# Shaping a helical minibinder against ribosomal protein bL21

The binder covers a stretch of β-strands and a loop rich in aromatic residues and lysines on bL21, a protein of the bacterial large ribosomal subunit. Of its 93 residues, those in helix 1 meet the strands, those in helix 3 meet the loop, and those in helix 2 span both. Every structure and binding outcome here comes from computational prediction, not measurement.

Target sequence: MYAVVVTGGKQYKVTEGDVLFVEKLDAEVDAAIELDNVLAISKDNGEFVVGKPVVEGAKVTAKVLKQGKAKKVVVFKYKPKKHYRKKQGHRQPYTKIQIEKINA

Starting binder: SKYDLMFEQFKQSLKELEEDIVDAYEKVGKLSELDYMEERTESYAGIFGLFFLAPDSGVPEEKKKEYKKYMDDVFDELFDKIDKYKEILRAQQ

In silico complex, binder last:
């Protein structure tokens, strides 16, 4: 099962167990956090749900592993026509998290 | 295939988004609503990229080309519609 979540203005495609770097979250290391801005869910059976704008009742739980600075946060971008935005090359505050559960 | 089923479901979601874009113009008629529709359309483009085009999508390369070709036209039309509506509304100010 995969989900697309938005945090810090960026979309992340995640599955349970993933370790990723996101825009800084105001949480302590080892804290359990909840990402409830879930935009889409892909189930293993091929069922695909896109929210309007969010998938109601969907939540993603994660654990904060690290707070840091000086890491480039980059995500994949599809660019139809002229609407692609340039990736930022500057170092940014980040939070390292591990995805624990996708509740859909 | 699994990917074709997902792709058809995503097309339906885009059809509904197009209806919301039209309603934002016809029923609300404010530039701020069209700005919001542009943000939603960019969000759907992001979802498409992550599930269908990204290296970790699992989608075969031939299917990526097919899906991208189709969706390039669809997203261009949605953004063009929003831009046209914005142009009309700006002319009324």
């Amino acid at each position: 099962m995969y989900a697309v979540v938005v945090t810090g203005g960026k979309q992340y495609k995640v599955t349970e167990g993933d370790v990723l770097f996101v825009e800084k979250l105001d949480a302590e290391v080892d804290a359990a956090i909840e990402l409830d801005n879930v935009l889409a869910i892909s189930k293993d059976n091929g069922e695909f749900v896109v929210g309007k704008p969010v998938v109601e009742g969907a939540k993603v739980t994660a654990k904060v592993l690290k707070q840091g600075k000086a890491k480039k946060v980059v995500v994949f971008k599809y660019k139809p026509k002229k609407h692609y935005r340039k990736k930022q090359g500057h170092r940014q505050p980040y939070t390292k998290i591990q995805i624990e559960k996708i509740n859909a | 295939s699994k990917y074709d089923l997902m792709f058809e479901q995503f097309k339906q979601s885009l059809k509904e988004l197009e209806e919301d874009i039209v309603d934002a113009y016809e029923k609300v008629g404010k530039l701020s609503e069209l700005d919001y529709m542009e943000e939603r359309t960019e969000s759907y483009a992001g979802i498409f990229g992550l599930f269908f085009l990204a290296p970790d999508s699992g989608v075969p390369e031939e299917k990526k080309k097919e899906y991208k070709k189709y969706m390039d036209d669809v997203f261009d039309e949605l953004f063009d519609k929003i831009d046209k509506y914005k142009e009309i509304l700006r002319a009324q100010q």

Each round alters the best design so far, and substitutions carry forward only when the variant is predicted to improve on it.

## The N-terminus and the aromatic contacts

Round 1. Incorporating K2E is predicted to leave affinity about the same. Neither lysine nor glutamate holds a steady target contact at this end of helix 1. Elsewhere, binder E38 and E42 pick up target H83, without evident benefit.

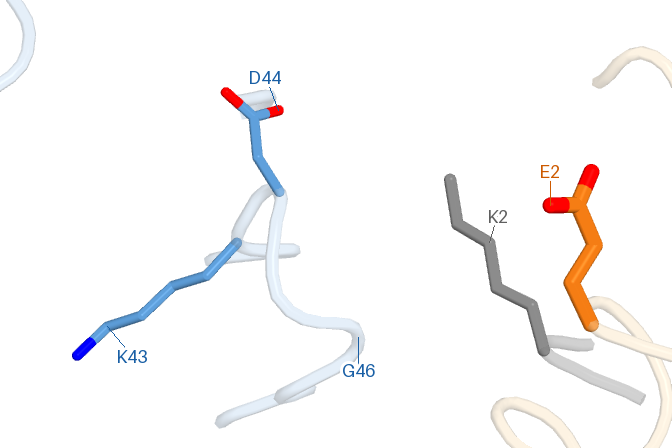
K2E near target K43, D44 and G46, with the old side chain gray, the new one orange and target residues blue. Here and below, any dashes link polar atoms that lie close in one sampled model; the text goes by what most predictions agree on, which may be fewer bonds.

Round 2. In silico, the F75P variant's affinity declines. Binder F75 rests against target Y78 and P80, and with proline the binder cannot be placed reliably. Proline removes both the aromatic ring and a backbone hydrogen-bond donor, so it may also distort helix 3.

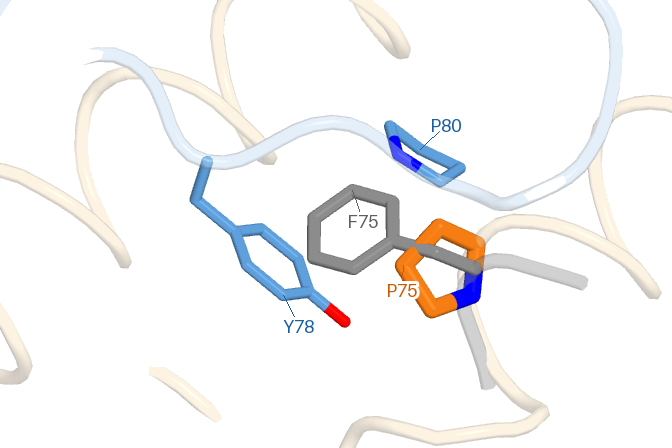
F75P beside target Y78 and P80.

Round 3. As a result of F52I, predicted affinity drops. Binder F52, in helix 2, lies against target F48, whereas the isoleucine variant has no dependable binding geometry. A shorter, β-branched side chain probably cannot replace the contact between rings.

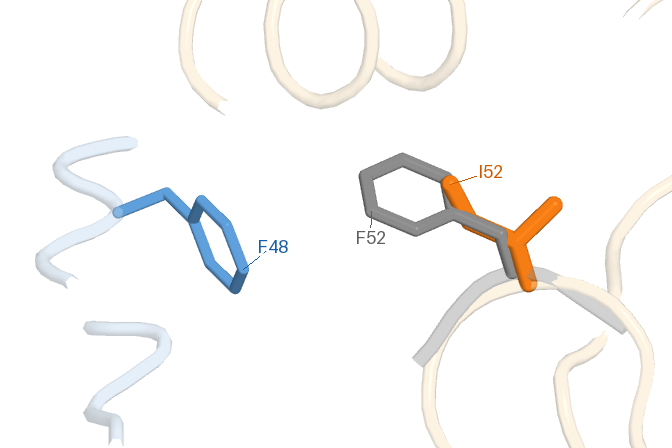
F52I beside target F48.

## The strand face and its rim

Round 4. Bearing I47V, the binder is expected to bind with much the same strength. Valine in helix 2 keeps isoleucine's contacts with target L39 and A40, adds V4, and hydrogen-bonds through its backbone to target Q11, while binder S43 loses a bond to Q11. Either aliphatic residue seems to fit, and I47 stays.

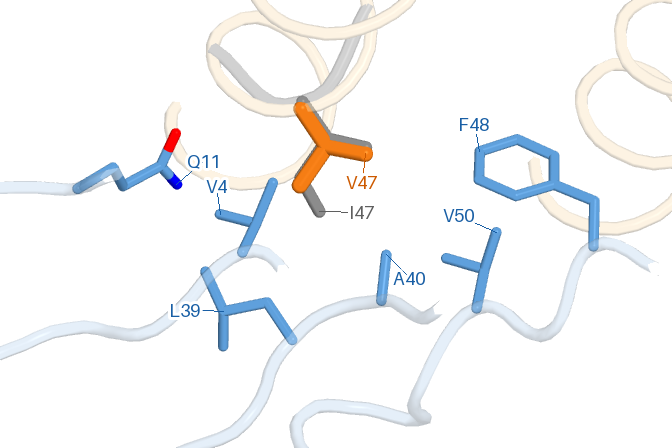
I47V among target V4, Q11, L39, A40, F48 and V50.

Round 5. Incorporating L50V is predicted to reduce affinity sharply. Binder L50, in helix 2, nestles against target V4, Q11 and K13, and its backbone hydrogen-bonds to K13. With valine, no convincing complex emerges. Leucine's longer reach and greater comfort in a helix may both matter.

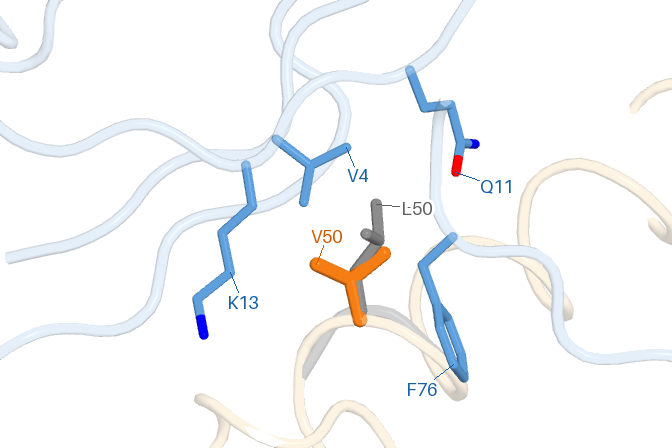
L50V among target V4, Q11, K13 and F76.

Round 6. In silico, the S13Y variant's affinity improves over the best design so far. Serine in helix 1 meets only target V50, while tyrosine spreads across V49, V50 and K52 and hydrogen-bonds to the V50 backbone. Binder L5 and R40 also gain contact with target G46 and K52, respectively. The ring probably covers strand surface that serine leaves open. S13Y carries forward.

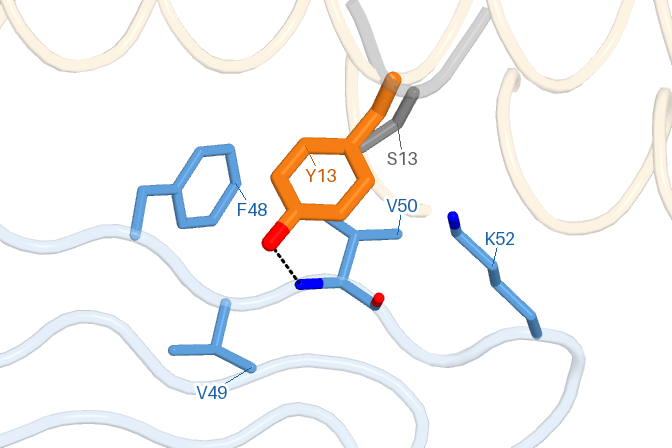
S13Y alongside target F48, V49, V50 and K52.

Round 7. As a result of Y36H, modelled affinity is neither clearly gained nor lost. Binder Y36, in helix 2, only grazes target P53, and histidine makes no lasting contact, so there seems little to lose. Y36 stays.

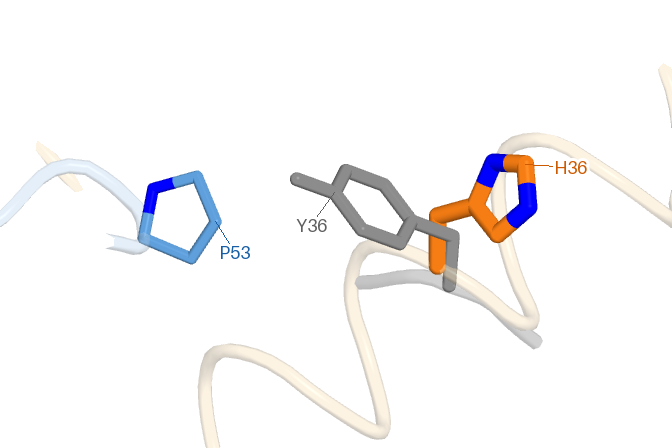
Y36H near target P53.

Round 8. Bearing F51M, the binder is predicted to bind more strongly. Methionine in helix 2 keeps phenylalanine's contacts with target V4, K13 and F48 but gives up Y2 and S42. Binder M6, E38 and L50 gain target G46, H83 and Y12, respectively, while target K13 loses its hydrogen bond to the binder's L50 backbone and its salt bridge to D56. A flexible chain may settle here more easily than a rigid ring, though these mixed changes do not establish that. F51M joins S13Y.

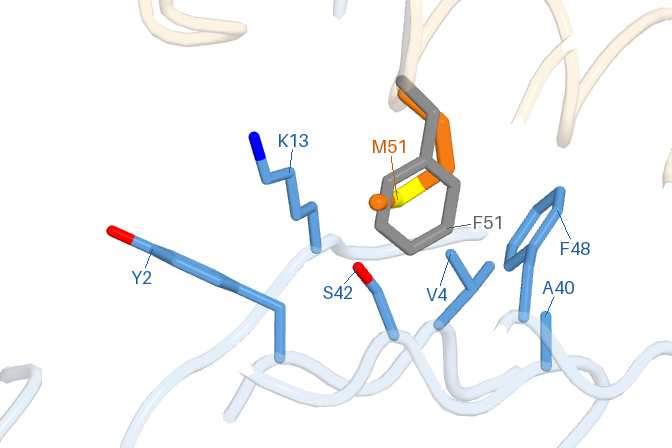
F51M among target Y2, V4, K13, A40, S42 and F48.

Round 9. Incorporating L5N/E16Q is not expected to alter affinity appreciably. In helix 1, position 5 loosens its contact with target G46, which binder K2 and M6 also lose. Neutral glutamine trades the salt bridge with target K52 for a faint touch. These rim contacts appear dispensable, and neither substitution is kept.

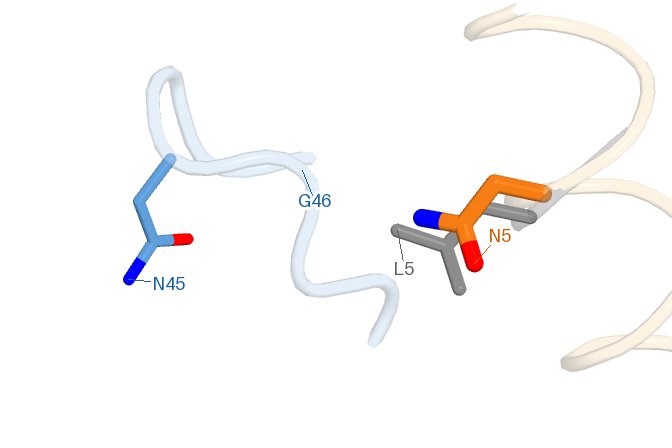
L5N near target N45 and G46.

## Where helix 2 meets the loop

Round 10. In silico, the G46Q variant's affinity falls far below that of the best design so far. Binder G46 just brushes target Q11, and glutamine leaves the binder's placement uncertain. There is probably too little room here for a long side chain.

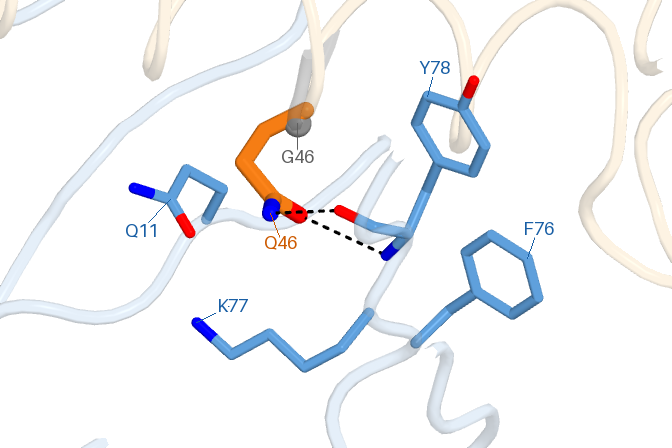
G46Q among target Q11, F76, K77 and Y78.

Round 11. As a result of L5K/A45V, computed affinity decreases. Binder position 5 still meets target G46, and position 45 still meets Y78 and P80. Nearby, binder D80 gains a hydrogen bond to target H83, but E38, D76 and F79 lose interactions with target H83, K81 and P80, respectively. The bulkier valine may nudge the loop, although neither substitution is tested alone.

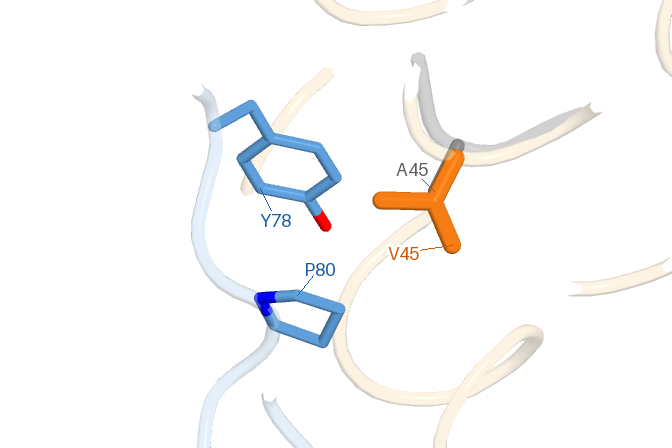
A45V beside target Y78 and P80.

## The flanks of the interface

Round 12. Bearing E16Q/Y36A, the binder binds with essentially unchanged predicted strength. The salt bridge to target K52 goes, as does the glancing contact with P53. This agrees with earlier rounds at both positions, and the pair is set aside.

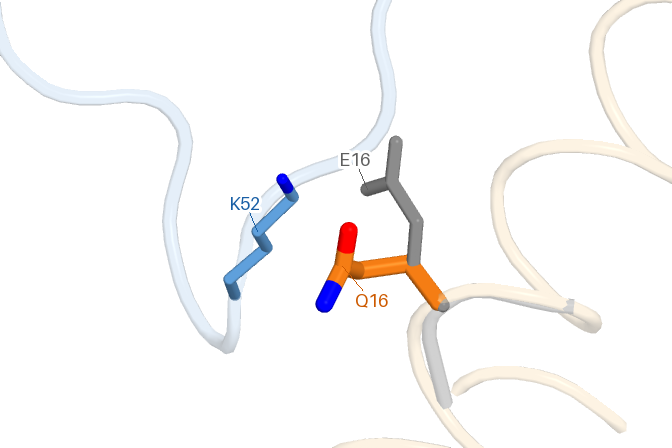
E16Q beside target K52.

Round 13. Incorporating E19Q/D76K is predicted to boost affinity. Position 19, in helix 1, has no stable target contact before or after. In helix 3, D76 touches target K81 and K82 and hydrogen-bonds to their backbone, all of which lysine abandons. Binder E38 and F79 also lose target H83, and D80 loses K82. The contacts do not explain the gain, and neither substitution can be credited alone. Both carry forward.

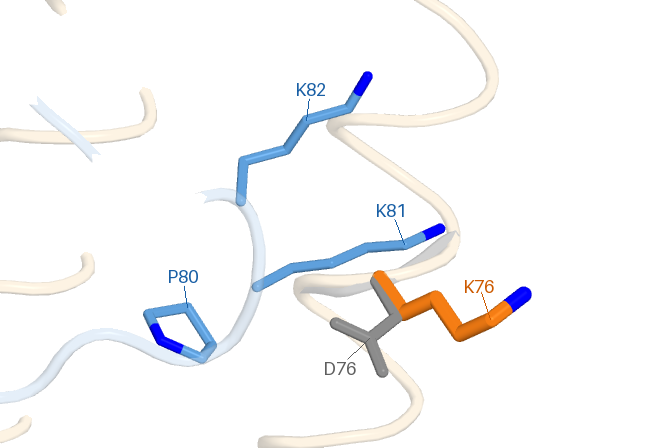
D76K near target P80, K81 and K82.

Round 14. In silico, the M6Q/S57Q variant's affinity declines steeply. Binder Q6, in helix 1, keeps methionine's contact with target F48 and adds a hydrogen bond to S42, while loop residue Q57 engages target K13 more fully than serine does. Binder Q9 loses target E47, and D56 loses its backbone bond to K13. Placing a polar amide against target F48 may be costly, but the two effects cannot be separated.

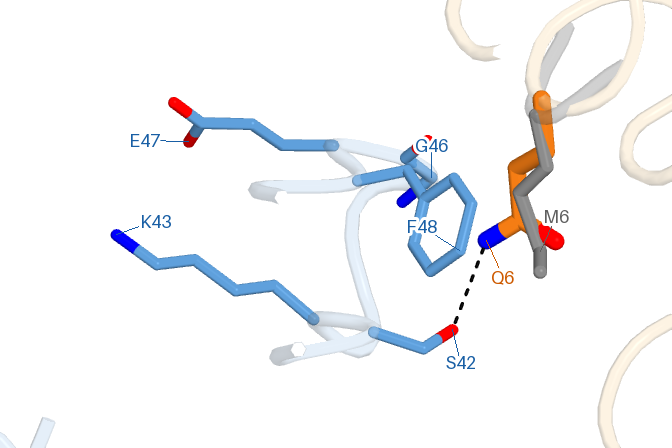
M6Q among target S42, K43, G46, E47 and F48.

Round 15. As a result of L5N alone, predicted affinity hardly moves. Asparagine turns a light touch on target G46 into a hydrogen bond to its backbone. Binder K2 loses G46, and E38 gains a salt bridge to target K81. A bond at the rim may merely replace one to water. L5 stays.

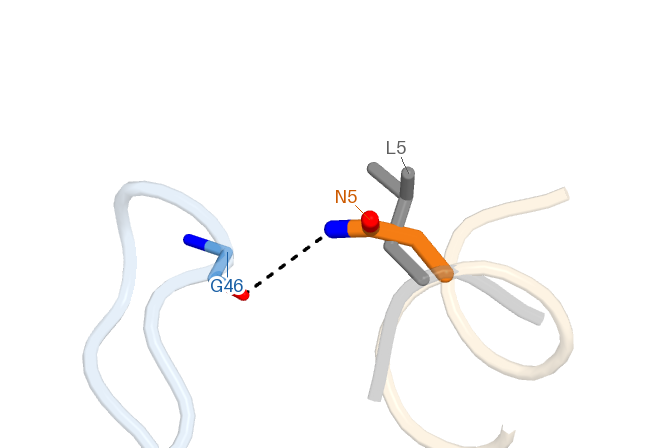
L5N beside target G46.

Round 16. Bearing E16Q alone, the binder is expected to bind about as strongly as before. The salt bridge to target K52 again fades to marginal contact, while binder E38 pairs with target K81. The K52 bridge seems to contribute little, and the substitution is not kept.

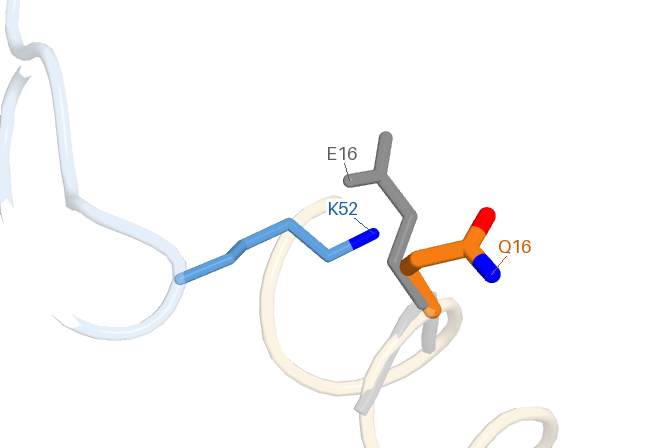
E16Q near target K52.

Round 17. Incorporating D80Y is predicted to make little difference to affinity. Aspartate in helix 3 forms a salt bridge with target K81, whereas tyrosine finds no regular partner. Water may screen this charge pair enough to make it expendable. D80 stays.

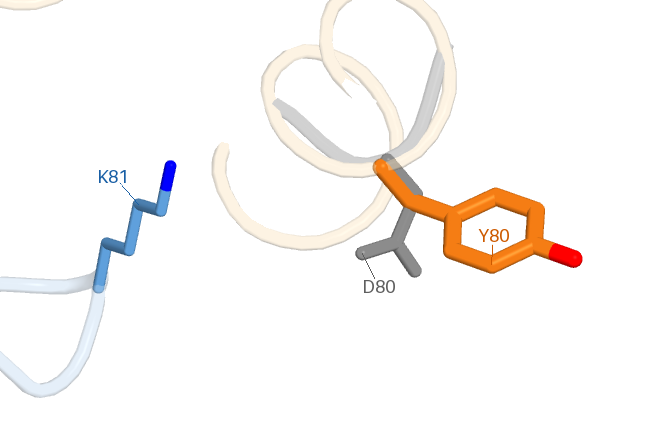
D80Y near target K81.

## The whole interface

The best design overall is S13Y/E19Q/F51M/D76K. It is predicted to bind far better than the start, with a confidently modelled interface.

Final binder: SKYDLMFEQFKQYLKELEQDIVDAYEKVGKLSELDYMEERTESYAGIFGLMFLAPDSGVPEEKKKEYKKYMDDVFKELFDKIDKYKEILRAQQ

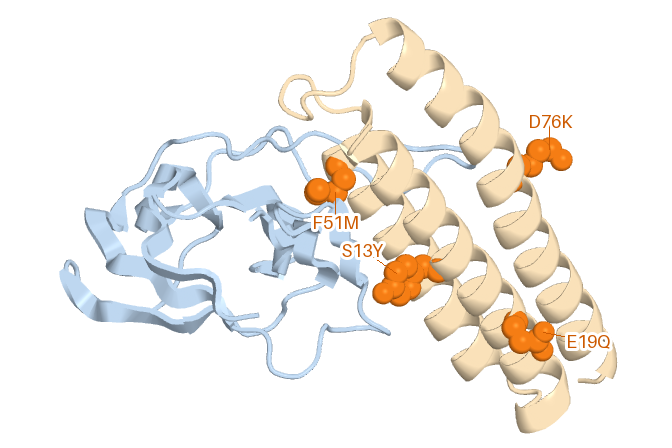
The final complex, with the target pale blue, the binder pale orange and side chains that differ from the start as orange spheres.

On the strands, the predictions favor hydrophobic side chains of particular shapes: leucine at binder position 50, methionine at 51, phenylalanine at 52 against target F48, and isoleucine or valine at 47 against target L39 and A40. Tyrosine at 13 supplies both coverage and a hydrogen bond to target V50. Methionine is the safer choice at 6, though that evidence comes from a paired change.

At the loop, they favor phenylalanine at binder position 75 against target Y78 and P80, glycine at nearby 46 and, less certainly, alanine at 45. Q19 and K76 are favored as a pair, for reasons the contacts leave open.

Binder positions 2, 16, 36 and 80 tolerate the substitutions tried, as 5 does asparagine, so peripheral polar contacts seem to offer little. The predictions argue against proline at 75, bulk at 46, and shorter, β-branched replacements at 50 and 52.